A nanobody against the RNA-binding protein KhpA

Target, KhpA from unclassified Armatimonadota: MSLNPLVETLFRLAAQDEDAVSVSDKNDRGTMVYTVNVAPGDVGRVIGKDGRVVQCIRNVVSAVGAKGGSRTVVKVAARD

Starting nanobody: EVQLVESGGGLVQAGGSLRLSCVASGITYGLLYYAWYRQPPGNERDWVATIYGDSTEYADSVKGRFTVSRDNAKNTLYLQMNSLEPEDTATYYCWDALQDIWGQGTLVTVSS

Predicted starting complex, target first:
Amino acid sequence: MSLNPLVETLFRLAAQDEDAVSVSDKNDRGTMVYTVNVAPGDVGRVIGKDGRVVQCIRNVVSAVGAKGGSRTVVKVAARD
Amino acid sequence: EVQLVESGGGLVQAGGSLRLSCVASGITYGLLYYAWYRQPPGNERDWVATIYGDSTEYADSVKGRFTVSRDNAKNTLYLQMNSLEPEDTATYYCWDALQDIWGQGTLVTVSS
Repeated sequence: MSLNPLVETLFRLAAQDEDAVSVSDKNDRGTMVYTVNVAPGDVGRVIGKDGRVVQCIRNVVSAVGAKGGSRTVVKVAARD
Repeated sequence: EVQLVESGGGLVQAGGSLRLSCVASGITYGLLYYAWYRQPPGNERDWVATIYGDSTEYADSVKGRFTVSRDNAKNTLYLQMNSLEPEDTATYYCWDALQDIWGQGTLVTVSS
């Protein structure tokens, strides 16, 4: 089961440029890996200065994934 | 895949200095979104400092005493810790915020 809509929603809420948010997913040996793109100016915003924003998002996604029996990883795509 | 290895911890007297290193392997995008955390004995992991793009941020308890820096040619993140206090005793971890990967930690003990 893909949590792509949940991940996309959480990052759209955290980002300033919601239209730049996209999420791809893959199953990597039983772990669902979600890779999120955001506008370059939003990377710091979705992480938060102390990492709290992205850690909270990851905690929510992890809890939902665990309810469905899936391990999850949420990555933010590296854009320099 | 990304792996992080911290080093440089040890025993130091109050007022002393240490420099921690975090060597990242398997990265292709530079050390742009990294943080240091620490876990005091018997406590939760606490945020220490973040390096994000060209910006740095520090927890109030370490501001002015700790400096984070990086050397992209060596894929190494540094934490320079000056004016150490016994309350700085903890296992220090580096974190890749983009990939959500943690190092194994390095122990710093500050004696009075």

The target site comprises helical residues V43, G44, I47, V54, Q55 and R58, a loop from G48 to G51, and a strand from V74 to V76 that leads on to A78 and R79. The nanobody meets it with all three CDR loops and with framework residues Y37 and W47. Numbering is sequential along each chain, with no antibody scheme applied.

All structures and binding effects here are model predictions, not experimental findings. Each variant carries several swaps in the binder and is compared with the parent, the best design up to that point.

1. The predicted binding call for G53R, E57S and Q99L is a gain. In CDR2, R53 reaches target R79 and D80 lightly, where glycine made no steady contact, and S57 still rests against target K49. In CDR3, L99 gives up a hydrogen bond to target K75. Binder Y52 newly lies against target I47 and hydrogen-bonds to the G48 backbone, which may account for the gain. This variant becomes the parent.

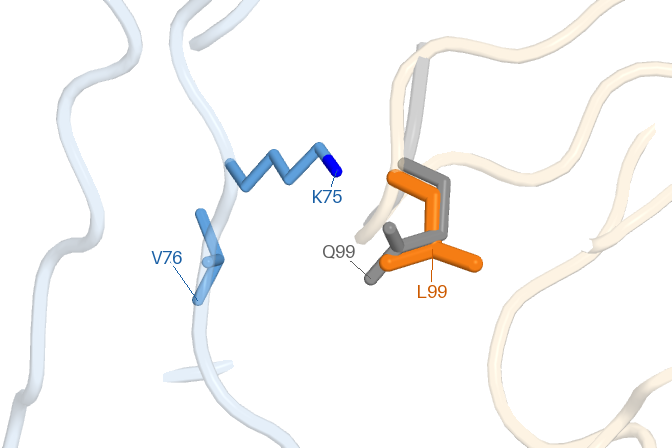
Q99L beside K75 and V76, with the old side chain gray, the new one orange and target residues blue. Each close-up shows one of several predicted models, with close polar atoms joined by dashes; the text counts only contacts that most of the models share.

2. Once Y29I, S57K and L98Y are made, the binder is expected to grip far more loosely than the parent, and no reliable complex emerges. The parent's L98, in CDR3, lies against target V76 and A78, with backbone hydrogen bonds to R58 and V76. Tyrosine may fit poorly there, while K57 would bring a like charge to target K49.

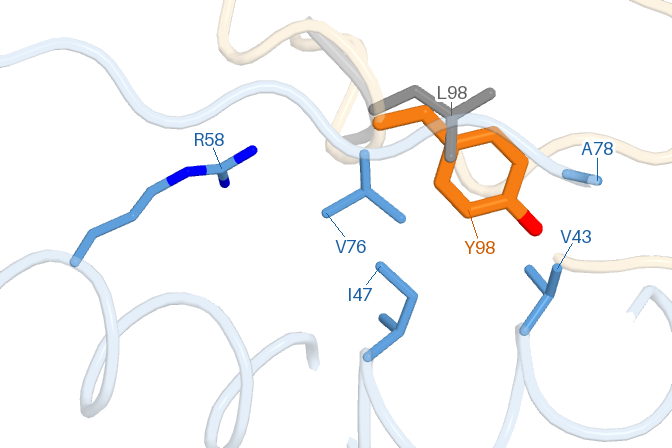
L98Y with target V43, I47, R58, V76 and A78.

3. The variant with Y29H, R53W and L98F is probably far weaker than the parent, and its placement is uncertain. Another ring at position 98 may disturb the pairing with the target strand, although the changes beside target A78 and R79 could also contribute.

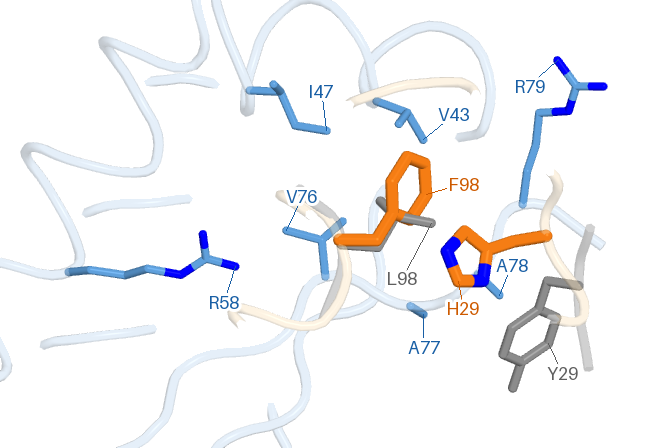
L98F and Y29H with target V43, I47, R58 and V76 to R79.

4. Predicted affinity for the Y29K, S57D and L99N variant goes up. K29, in CDR1, only grazes target A78, so the tyrosine's packing appears dispensable. D57 places a negative charge against target K49, and N99 offers a polar group near target R58 and K75. Better electrostatics is a plausible cause, but no new salt bridge appears and no swap is isolated. This variant becomes the parent.

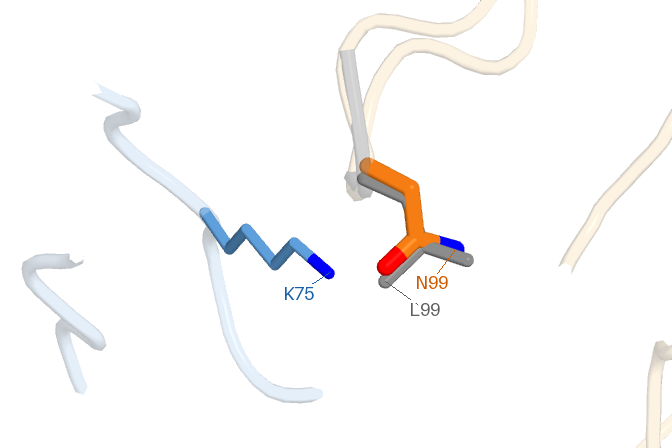
L99N beside target K75.

5. For Y33N, Y52E and L98I, the computed call is a large loss, with no dependable binding geometry. In the parent, Y33 of CDR1 covers target V43 and I47, and Y52 also meets I47. Smaller polar groups would leave this greasy patch poorly covered, and isoleucine alters the shape at position 98.

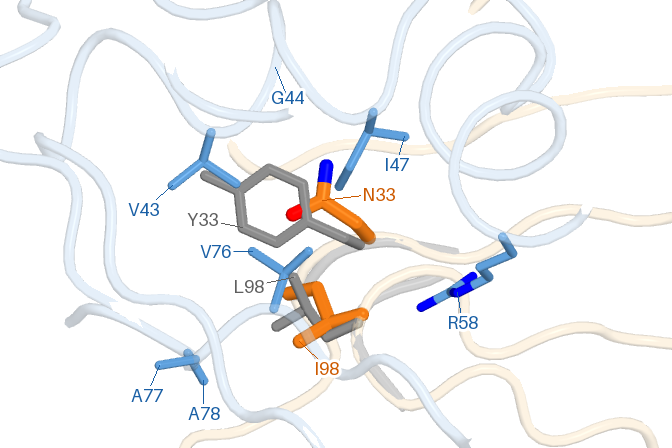
L98I and Y33N with target V43, G44, I47, R58 and V76 to A78.

6. With L32V, D57Y and D100Y in place, the modelled grip is far looser and the complex is unresolved. Binder L32 only brushes target A78, but D57 sits against target K49 and D100 forms a salt bridge with R58. Removing both negative charges from these basic partners is a likely cost.

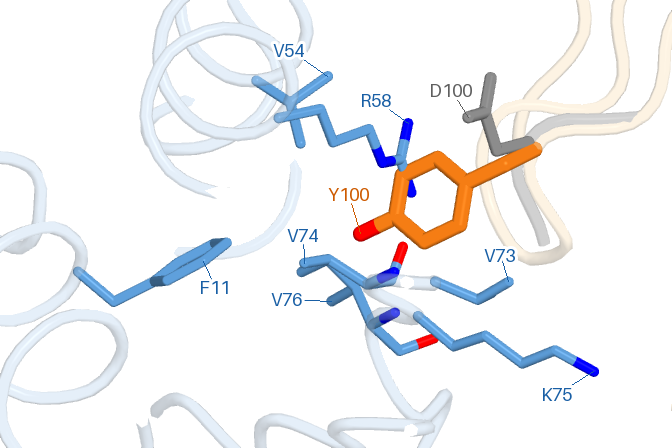
D100Y laid onto the parent's pose, near target F11, V54, R58 and V73 to V76.

7. Y33H, D57G and L98V together probably bind far more weakly than the parent, and the model cannot place the binder with confidence. Each swap shortens a side chain in contact, so the likely result is thinner coverage of target V43, I47, K49, V76 and A78.

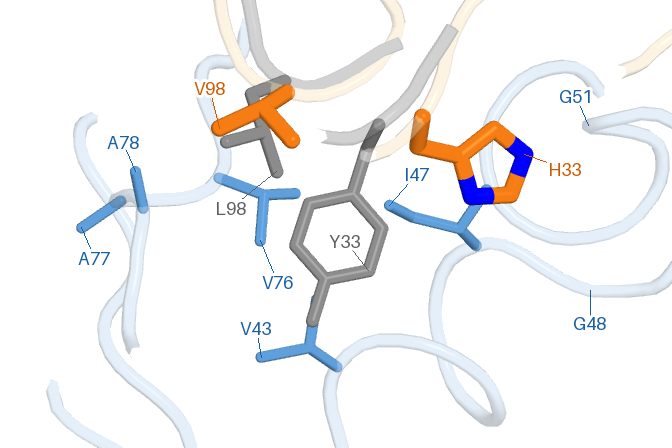
L98V and Y33H with target V43, I47, G48, G51 and V76 to A78.

8. Predicted affinity for Y33W, T50I and A97E falls sharply, leaving no trustworthy pose. Isoleucine cannot supply the hydroxyl with which binder T50 can bond to the target K49 backbone. Glutamate puts a charge where A97 meets hydrophobic target I47, and tryptophan may crowd the same patch.

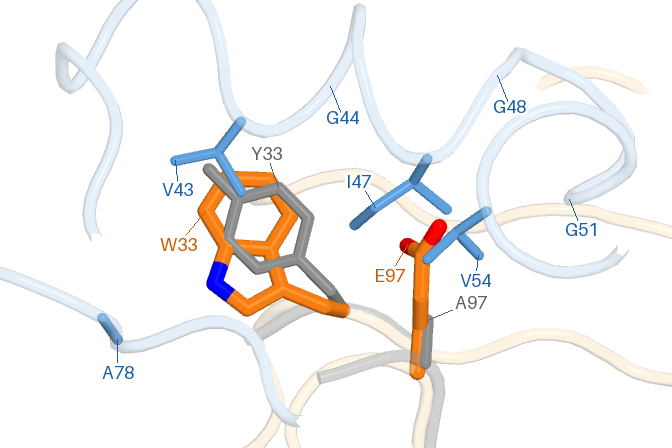
Y33W and A97E laid onto the parent's pose, near target V43, G44, I47, G48, G51, V54 and A78.

9. The predicted call for K29R, Y33F and N99F is a large loss, without a credible complex. The parent's contacts do not explain it: positions 29 and 99 touch the target only lightly, and phenylalanine keeps the ring that covers target V43 and I47. The Y33 hydroxyl may matter, but it is not tested alone.

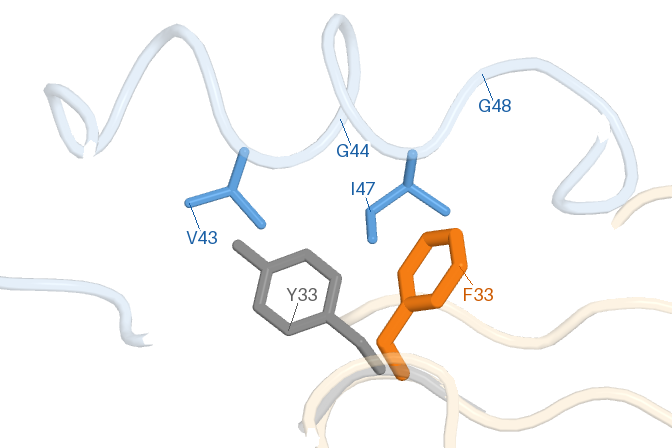
Y33F with target V43, G44, I47 and G48.

10. Once K29R, Y52R and L98R are made, the expected grip is far looser. R29 settles against target A78, and R98 retains leucine's backbone bonds and neighbours. R52 turns to target K49, abandoning I47 and the G48 hydrogen bond, and binder W95 also loses I47. Uncovering I47 and adding positive charge to a basic site may outweigh the retained contacts.

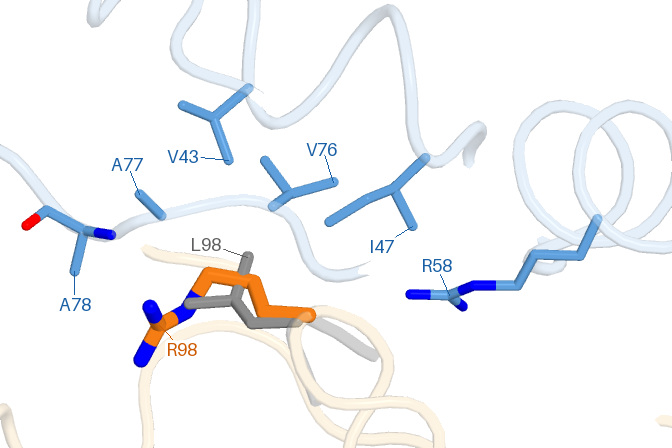
L98R with target V43, I47, R58 and V76 to A78.

11. The combination of Y33W, Y52V and D100R is probably far weaker, with no secure placement on the target. Valine lacks the reach and hydroxyl that Y52 brings to target I47 and G48, tryptophan enlarges the ring beside V43, and R100 would repel its former salt-bridge partner, target R58.

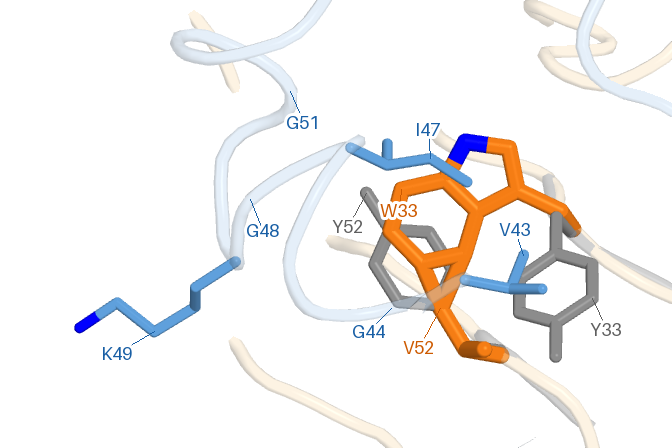
Y33W and Y52V laid onto the parent's pose, near target V43, G44, I47 to K49 and G51.

12. Predicted affinity for K29E, L32I and D57S goes down. Positions 29 and 32 still skim target A78, while S57 holds target K49 more lightly than aspartate does. Binder Y52 slides from target I47 to V43, and Y33 takes over its hydrogen bond to G48. This reverses the shift in the first variant, suggesting that Y52 serves better on I47.

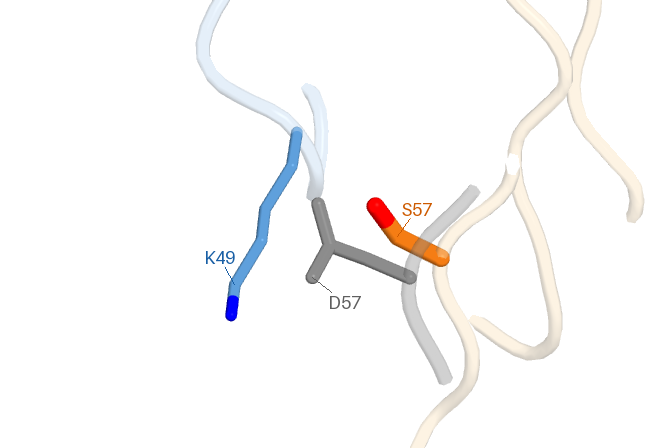
D57S beside target K49.

13. The computed call for Y33T, Y52F and D57S is a large loss, and the docking is unreliable. Threonine removes the ring over target V43 and I47, phenylalanine cannot hydrogen-bond to the G48 backbone, and serine drops the charge beside K49. Serine 57 occurs in other well-placed variants, so the tyrosine swaps are the stronger suspects.

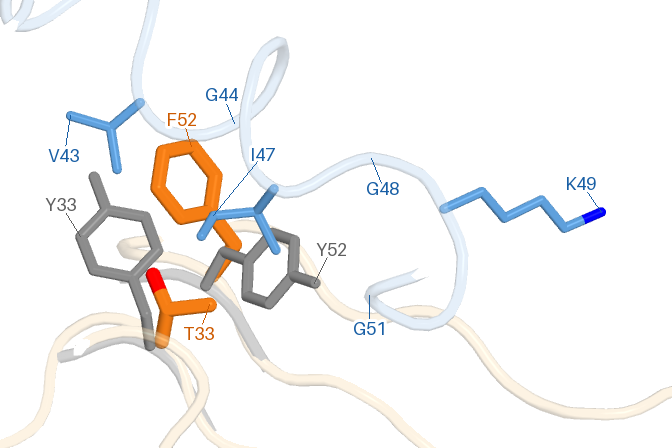
Y52F and Y33T with target V43, G44, I47 to K49 and G51.

14. With K29D, A97F and N99D, the binder is predicted to hold far more loosely and finds no convincing pose. The acids replace residues that make only glancing contact. A97, however, lies against target I47 with its backbone bonded to R58, where a phenyl ring may not fit.

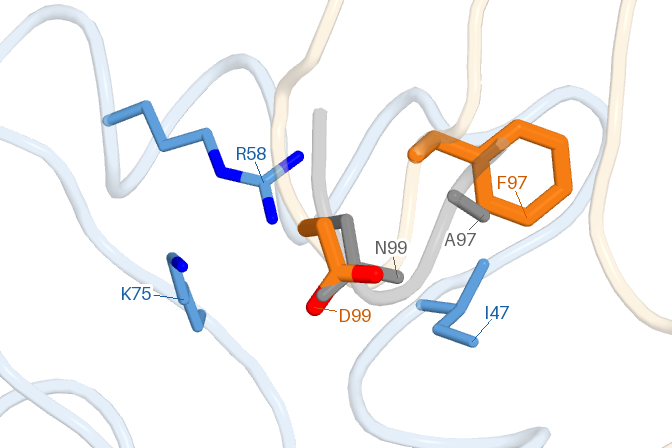
A97F and N99D with target I47, R58 and K75.

15. The W95A, L98M and N99W variant is probably far weaker than the parent. In CDR3, W95 spans target I47, G51, V54 and Q55, whereas alanine makes no lasting contact. Binder Y37 loses its hydrogen bond to target Q55, and Y52 leaves I47. M98 reaches target V43 and I47, and W99 leans on K75, but these additions apparently cannot replace the central ring.

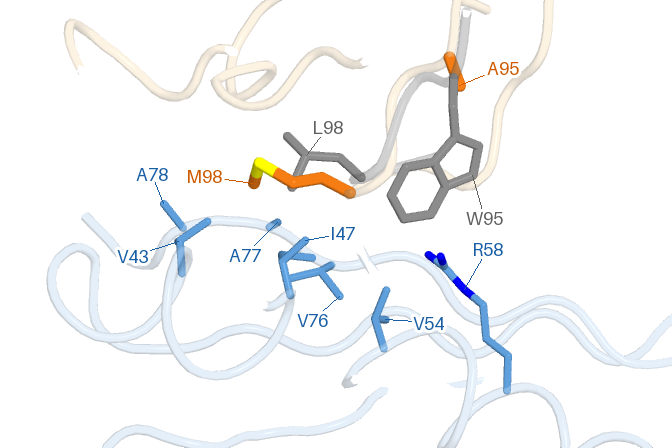
L98M and W95A with target V43, I47, V54, R58 and V76 to A78.

16. Predicted affinity for R53Q, W95T and A97V drops steeply. V97 keeps alanine's contacts, but Q53 and T95 lose touch with the target. Binder Y37, T50 and Y52 lose their holds on target Q55, K49 and I47, respectively. The recurring losses suggest that W95 also helps seat its neighbours.

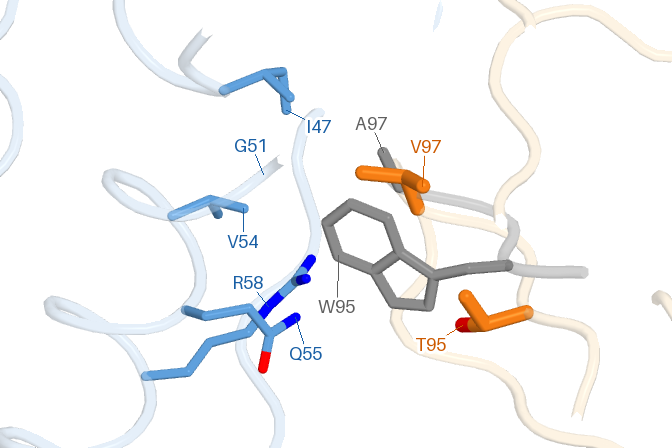
W95T and A97V with target I47, G51, V54, Q55 and R58.

17. The modelled call for Y33W, R53S and A97V is a large loss, with the binder's position in doubt. Serine gives up only a slight contact with target R79. Valine 97 is accommodated in the previous variant, so the larger ring at position 33, perhaps crowding target I47 together with the valine, is the likelier cause.

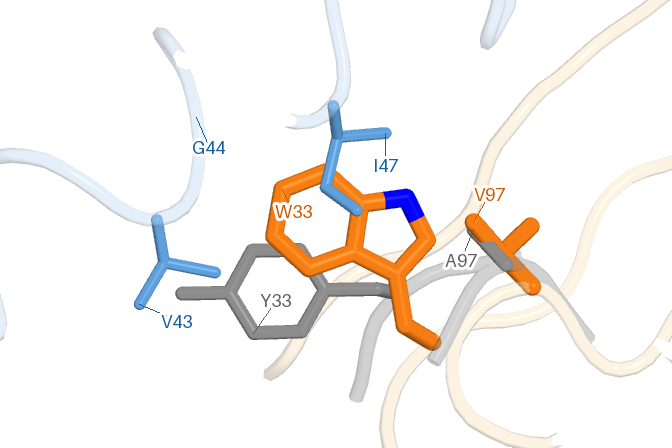
Y33W and A97V with target V43, G44 and I47.

The best design is variant 4, which differs from the start by Y29K, G53R, E57D and Q99N. It is predicted to bind far better than the starting nanobody, with a confidently modelled interface.

Final nanobody: EVQLVESGGGLVQAGGSLRLSCVASGITKGLLYYAWYRQPPGNERDWVATIYRDSTDYADSVKGRFTVSRDNAKNTLYLQMNSLEPEDTATYYCWDALNDIWGQGTLVTVSS

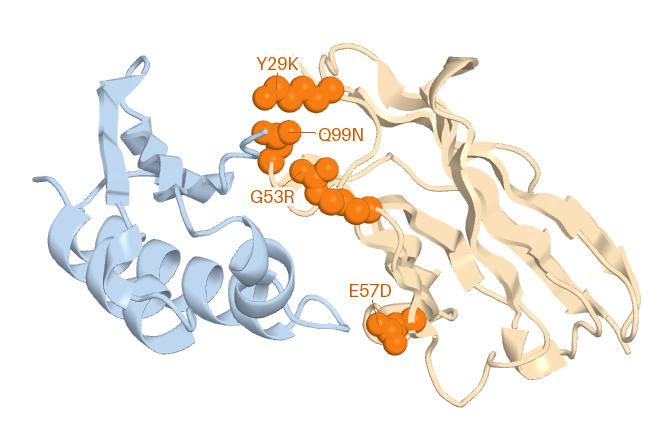
The final complex, with the target pale blue, the binder pale orange and side chains that differ from the start as orange spheres.

The predictions favor a binder that covers the hydrophobic surface around target I47 with Y33, Y52 and W95, with a small A97 alongside. They favor leucine at 98, its backbone paired with target V76, and acidic residues at 57 and 100 facing target K49 and R58. Binder Y37, W47 and T50 hold the target's K49–D50 loop, although Y37 and W47 are never varied.

The gains come with changes at the rim, at binder positions 29, 53, 57 and 99, where the best design carries polar or charged side chains. Because swaps always come in groups, each individual preference remains an inference. The predictions argue against shrinking W95, replacing Y33, Y52 or L98 even with close relatives, adding bulk or charge at 97, and setting positive charge against target K49 or R58.